# Nanobody mutations against ferrous iron transport protein A

The target, ferrous iron transport protein A from a Methanophagales archaeon: MGGLVIEEVRSRSIKMVEKRVGDTNTDRGPVPLTMLLPGERAKIVALGAGSGRQRHFRTMGLKEGKIVVIIATQPARGPLVIDVEGTLIAIGRGMARQILIQKI

The starting nanobody, numbered sequentially along its chain: QVQLQESGGGLVQAGGSLRLSCAASGSISDDDLMGWYRQAPGKEREFVATIDGVDTTFYADSVKGRFTISRDNAKNTVYLQMNSLKPEDTAVYYCAVIAAERGPDGEPYDYWGQGTQVTVSS

Structure prediction before any mutation:
């Protein structure tokens, strides 16, 4: 949980209160990173099992709680380019499928 | 359209096991996500476990090592084996499919079952 810039989530009855960063949309449940479109933002909530895979994720700076944004997709189901808190990386779709996110 | 039918819930003593089943009708693509979610009284619904068409699995931290999700390749059926059950696992368990295809609102289609009660007594 945690807050985005906290602000009043209440109506416009008072000056808009700052909303805290990090709110997640839980209405649809978490999905693999491969389901996001360019421009969408998400928080990593789980990574796929397997010790080799976990090591590879750590090497790329991917872990639960990180914010990612899809920057670009490639034609023919090629790699995704993602921004992980300011760092651009290219990630293959097989590996991206192993990253479970909650869209924000 | 996908319709989901859960079964296998019930009352069980702490430390026991249950196996939930979810049969899906309709087309499920390899890119769709099937899974289990649960909601205890007074709490928000939470993710439990998911599996995709190529058997990629995810688990919530609270169930890792105790629960196993699997699927029957031929039957559009997903299972949740729940071992070492605790009173904290008491909830209504929902099967869901989240499709890769997006609807008119720009969000993935999702389909939900009616839920099955799991009650773990101490």
């Amino acid at each position: 949980m945690g807050g985005l810039v906290i602000e009043e989530v209440r109506s416009r009855s008072i000056k808009m209160v700052e909303k805290r960063v990090g709110d997640t949309n839980t209405d649809r449940g978490p999905v693999p990173l491969t389901m996001l479109l360019p421009g969408e933002r998400a928080k990593i909530v789980a990574l796929g099992a397997g010790s080799g895979r976990q090591r590879h994720f750590r090497t790329m700076g991917l872990k639960e709680g990180k914010i990612v944004v899809i920057i670009a997709t490639q034609p023919a189901r090629g790699p995704l380019v993602i921004d992980v808190e300011g760092t651009l990386i290219a990630i293959g779709r097989g590996m991206a499928r192993q990253i479970l996110i909650q869209k924000i | 359209q996908v319709q989901l039918q859960e079964s296998g819930g019930g009352l069980v003593q702490a430390g026991g096991s249950l196996r939930l089943s979810c049969a899906a009708s309709g087309s499920i693509s390899d890119d769709d996500l099937m899974g289990w979610y649960r909601q205890a009284p007074g709490k928000e619904r939470e993710f439990v476990a998911t599996i995709d068409g190529v058997d990629t699995t995810f688990y919530a931290d609270s169930v890792k090592g105790r629960f196993t999700i699997s699927r029957d390749n031929a039957k559009n059926t997903v299972y949740l084996q729940m071992n070492s059950l605790k009173p904290e696992d008491t909830a209504v368990y929902y099967c869901a499919v989240i499709a890769a295809e997006r609807g008119p609102d720009g969000e993935p289609y999702d389909y939900w079952g009616q839920g099955t009660q799991v009650t773990v007594s101490s």

The site combines a target loop, Gly29 to Pro32, with nonpolar Met35, Leu37 and Leu100 and charged Arg28, Glu40 and Arg97. Every structure and binding outcome here is computed rather than measured. Each variant is made from the parent sequence, the best design up to that point.

## D31N and R102L

Binder Asp31 in CDR1 pairs with target Arg77 and Arg97. Arg102 in CDR3 reaches the target's Met35 backbone, Leu37 and Glu40. One would expect the D31N/R102L variant to bind far more weakly than its parent. No reliable pose emerges, possibly because both mutations remove salt bridges.

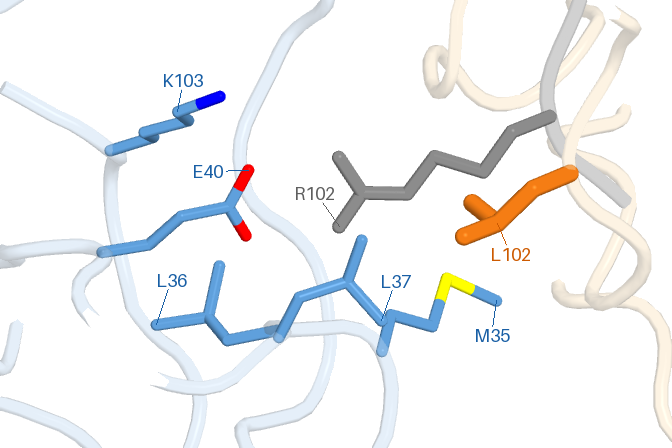
R102L on the parent's pose near target Met35, Leu37 and Glu40, with the old side chain gray, the new orange and target residues blue. Throughout, dashed lines are the polar contacts of just the one model drawn; the discussion ignores those that don't recur across predictions.

## D52S and Y109P

Binder Asp52 in CDR2 forms a salt bridge with target Arg97, while Tyr109 in CDR3 grazes target Arg28. The D52S/Y109P variant performs far better in prediction and becomes the parent. Ser52 makes only glancing contact, and Pro109 none that lasts. The pose shifts, bringing framework Tyr37 and Phe47 against target Arg28 and Gly29, respectively. This reseating may outweigh the lost bridge, though neither mutation can be credited alone.

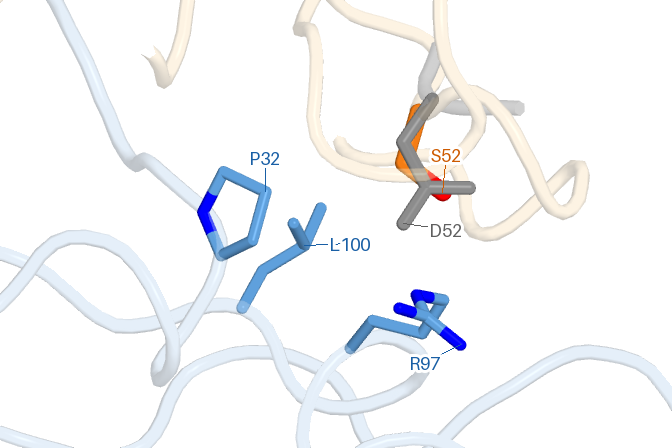
D52S near target Pro32, Arg97 and Leu100, with the old binder on the new pose.

## D55H and R102Y

Binder Asp55 in CDR2 brushes target Ala49, and Arg102 contacts target Met35 and Leu37. With D55H and R102Y, the binder ends up with weaker predicted binding. His55 stays peripheral, and Tyr102 keeps the backbone hydrogen bond. However, the pose shifts and binder Val54 and Thr56 lose packing, which may explain the decline.

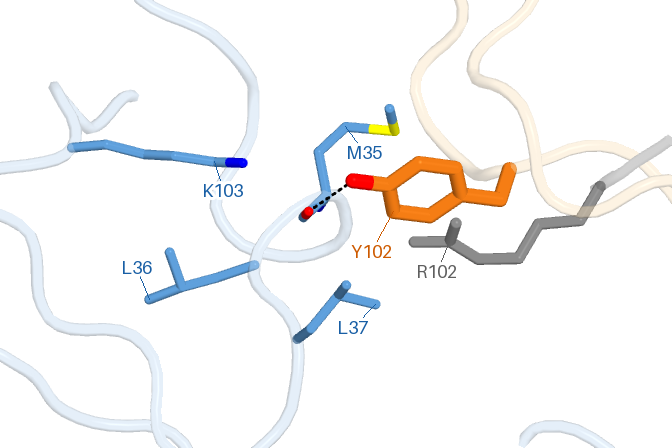
R102Y beside target Met35 and Leu37.

## L33A, A99L and D110A

Binder Leu33 in CDR1 rests on target Val31 and Pro32. In CDR3, Ala99 and Asp110 skim target Met35 and Arg28, respectively. What L33A, A99L and D110A do to predicted binding is improve it, so this variant becomes the parent. Ala33 keeps the Val31 contact, while Leu99 and Ala110 remain marginal. Binder Ile98, Arg102 and Pro108 gain contacts with target Val31, Glu40 and Met35, respectively, suggesting that CDR3 settles more snugly.

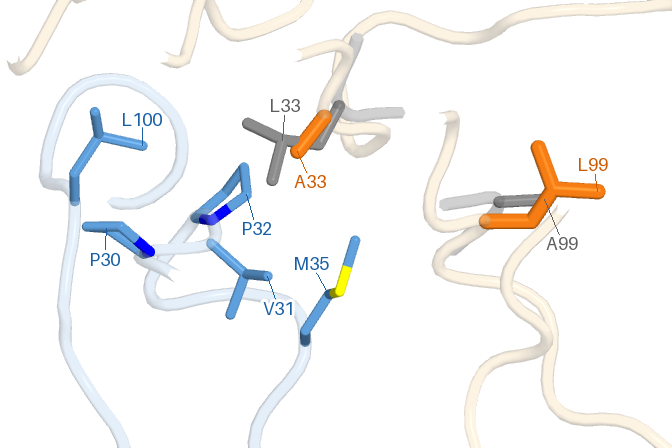
L33A and A99L near target Val31, Pro32 and Met35.

## T56V and P108D

Binder Thr56 in CDR2 packs against target Ala46, Gly48, Gln98 and Leu100 and hydrogen-bonds to the Gln98 backbone. Pro108 in CDR3 contacts target Arg28 and Met35. The T56V/P108D variant is expected to bind much more weakly. Val56 packs similarly but lacks the bonding hydroxyl, and Asp108 trades Met35 packing for a salt bridge to target Lys103. Either loss could be responsible.

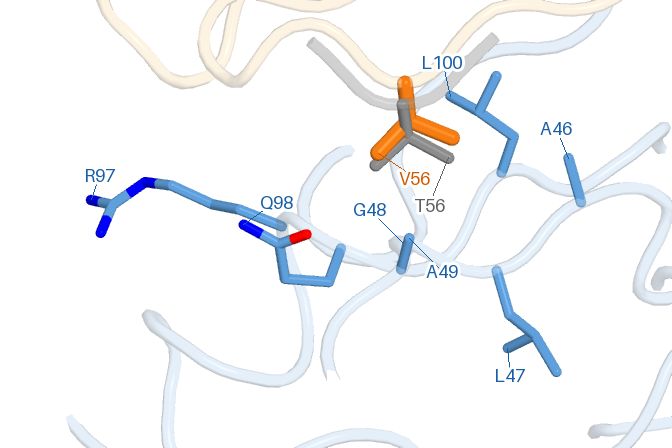
T56V among target Ala46, Gly48, Gln98 and Leu100.

## D31E, T57L and R102V

Binder Asp31 now bonds to target Thr34 and Arg97, Thr57 in CDR2 grazes target Ala46 and Leu100, and Arg102 holds target Met35, Leu37 and Glu40. The D31E/T57L/R102V variant performs far worse in the model. Glu31 loses Thr34 and moves its salt bridge to target Arg77, Leu57 stays peripheral, and Val102 has no stable contact. Side-chain length probably matters as well as charge.

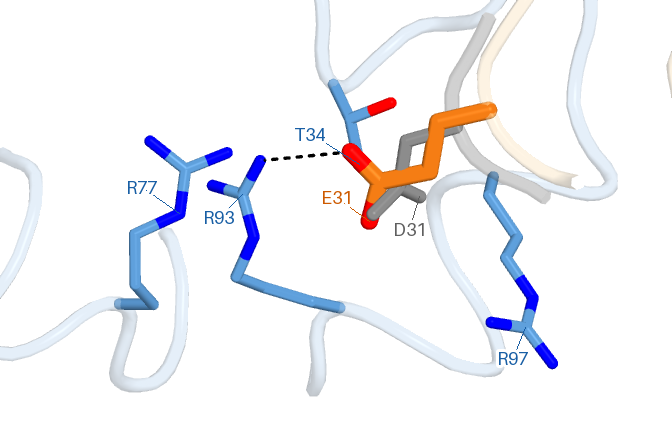
D31E near target Thr34, Arg77 and Arg97.

## R102I and E107Y

Binder Arg102 bridges to target Glu40, whereas Glu107 in CDR3 has no lasting partner. With R102I and E107Y, predicted binding ends up much weaker. Ile102 retains only target Leu37, and Tyr107 gains target Asn25 and Arg28. These gains apparently cannot replace arginine's polar contacts.

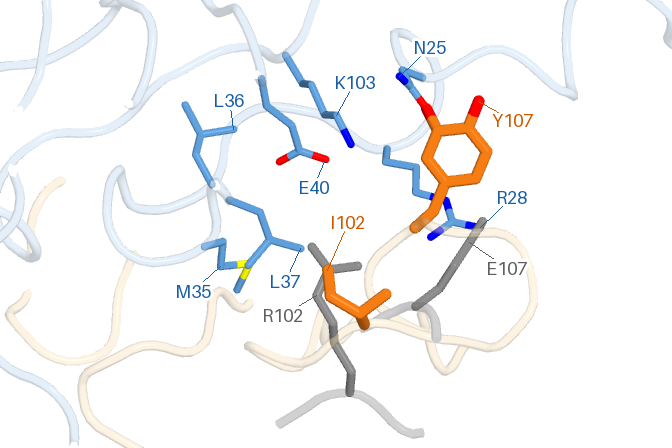
R102I and E107Y near target Asn25, Arg28, Leu37 and Glu40.

## D30S and F58I

Binder Asp30 in CDR1 lies against target Arg97, and Phe58 in CDR2 covers target Pro30 and Val45. Together, D30S and F58I sharply reduce predicted binding. With no trustworthy pose, the cause is uncertain, though both an acid near arginine and a broad packing ring are gone.

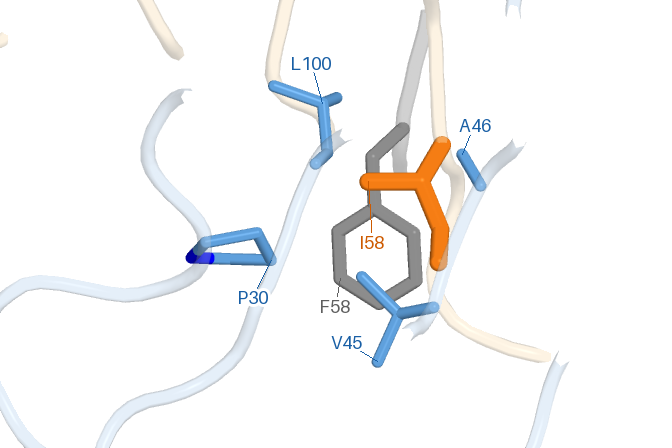
F58I near target Pro30 and Val45.

## I98T and L99G

In CDR3, binder Ile98 packs against target Arg28, Val31 and Met35, while Leu99 just reaches Met35. One would expect the I98T/L99G variant to bind more weakly than the parent. Thr98 loses the Arg28 contact, and Gly99 remains marginal. Less nonpolar surface and a more flexible loop are plausible causes.

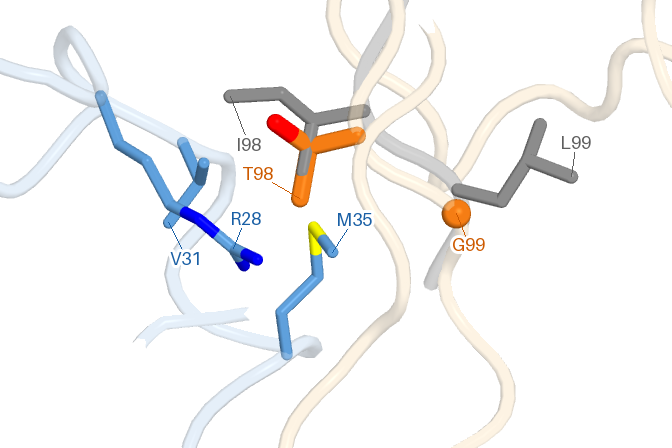
I98T and L99G near target Arg28, Val31 and Met35.

## D31G, T50V and D55E

Binder Asp31 engages target Thr34 and Arg97. In CDR2, Thr50 rests on target Pro30 and Asp55 brushes target Ala49. The D31G/T50V/D55E variant fares far worse in prediction. Val50 and Glu55 preserve their predecessors' contacts, but Gly31 holds nothing steadily and the pose shifts. The missing carboxylate is the likeliest cause.

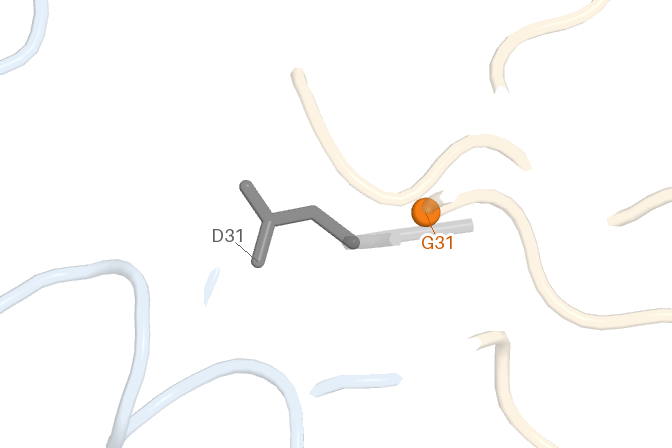
D31G, with the old binder on the new pose and no target residue close enough to draw.

## R102K and E107Y

Binder Arg102 contacts target Met35, Leu37 and Glu40, while Glu107 is unengaged. With R102K and E107Y, the binder ends up weaker in modelled binding. The pose shifts, Tyr107 packs against target Asn25 and Leu37, and Lys102 finds no steady partner. The decline is smaller than with R102I/E107Y, so positive charge may help without replacing arginine's reach and hydrogen bonding.

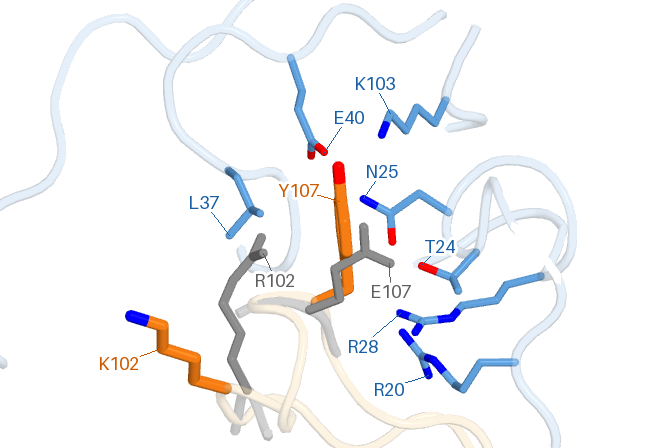
R102K and E107Y near target Asn25, Leu37 and Glu40, with the old binder on the new pose.

## D31W and V54W

Binder Asp31 bonds to target Thr34 and Arg97, and Val54 in CDR2 packs against target Arg97 and Gln98. The predicted effect of D31W and V54W is a large loss of binding. In a shifted pose, Trp31 lies on Arg97 without either polar bond, and Trp54 keeps only Gln98. Bulk seems a poor substitute for charge pairing here.

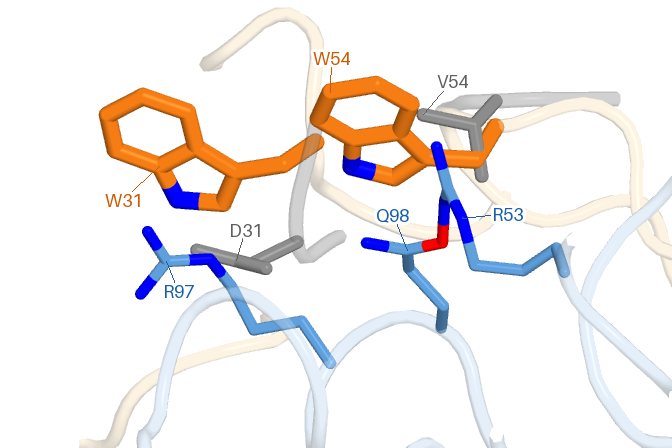
D31W and V54W near target Arg97 and Gln98, with the old binder on the new pose.

## T56I and R102D

Binder Thr56 and Arg102 hydrogen-bond to the target backbone at Gln98 and Met35, respectively. The T56I/R102D variant is expected to bind far more weakly, and no dependable pose forms. Isoleucine lacks the hydroxyl, and aspartate would probably repel target Glu40.

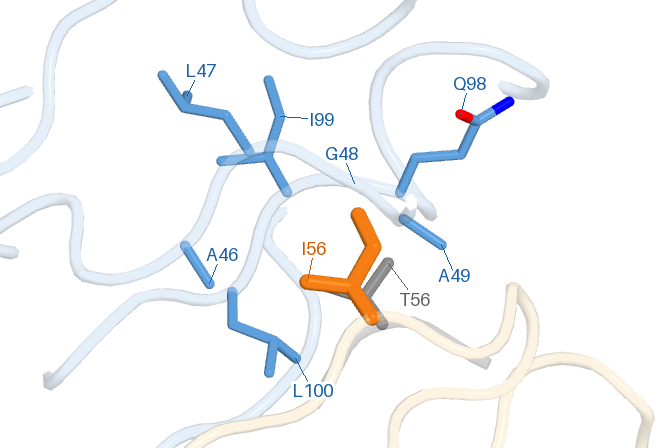
T56I on the parent's pose near target Ala46, Gln98 and Leu100.

## F58I and A100E

Binder Phe58 covers target Pro30 and Val45, and Ala100 in CDR3 touches target Met35. The F58I/A100E variant performs much worse in prediction. Ile58 keeps both contacts and adds target Leu100, while Glu100 gains salt bridges to target Arg77 and Arg93. These contacts do not explain the decline, although binder Asp30, Asp31 and Phe47 each lose an interaction.

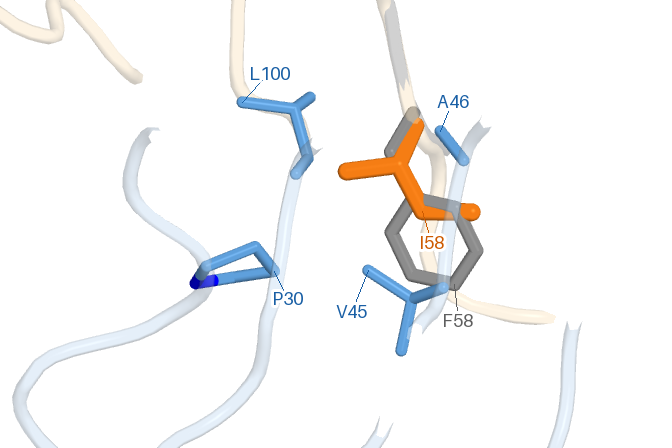
F58I against target Pro30, Val45 and Leu100.

## D30Y and R102I

Binder Asp30 leans on target Arg97, and Arg102 spans target Met35, Leu37 and Glu40. With D30Y and R102I, predicted binding ends up far weaker. Tyr30 still packs against Arg97, but Ile102 again keeps only Leu37, which points to the lost hydrogen bond and salt bridge.

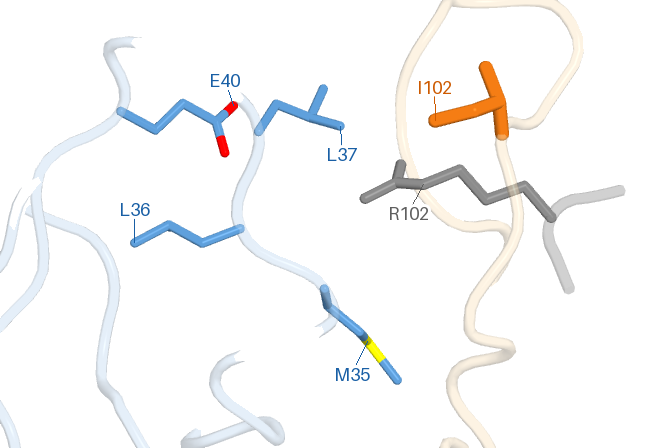
R102I near target Met35, Leu37 and Glu40.

## D31Q, T56G and F58W

Binder Asp31 pairs with target Arg97, Thr56 bonds to target Gln98, and Phe58 covers target Pro30 and Val45. Together, D31Q, T56G and F58W greatly reduce predicted binding and leave no credible pose. Lost charge, a missing hydroxyl and a larger ring could each contribute.

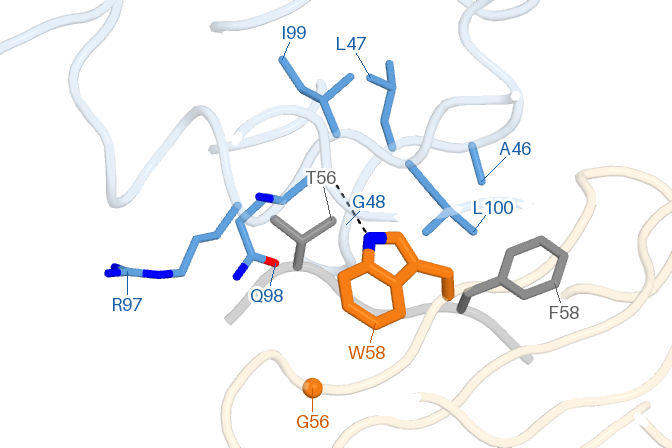
T56G and F58W near target Ala46, Gln98 and Leu100.

## The resulting design

The best design carries L33A, D52S, A99L, Y109P and D110A. It is predicted to bind far better than the starting nanobody, with a confidently modelled interface.

Its sequence: QVQLQESGGGLVQAGGSLRLSCAASGSISDDDAMGWYRQAPGKEREFVATISGVDTTFYADSVKGRFTISRDNAKNTVYLQMNSLKPEDTAVYYCAVILAERGPDGEPPAYWGQGTQVTVSS

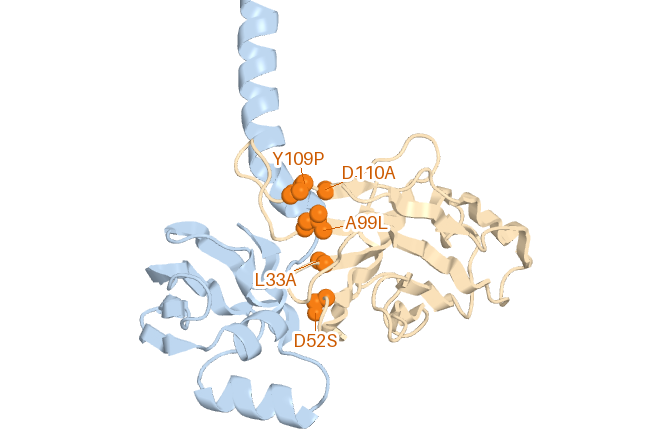
The final complex, with the target pale blue, the binder pale orange and the mutated side chains as orange spheres.

## What this target wants

The predictions favor polar anchors around a nonpolar center. On the binder, they favor a short acid at 31 for target Thr34 and Arg97, a hydroxyl at 56 for the target's Gln98 backbone, and arginine at 102 for target Met35, Leu37 and Glu40. Binder Tyr37, Phe47, Phe58 and Ile98 supply aromatic or aliphatic packing across target Arg28 to Val31, with Ala100 and Pro108 against target Met35. Small residues at binder positions 33 and 52 fit this arrangement.

The predictions argue against replacing the anchors, even conservatively, or adding acids at binder positions 100 and 108 just to gain salt bridges. Because every variant combines mutations, these preferences remain inferences, best supported for Asp31 and Arg102.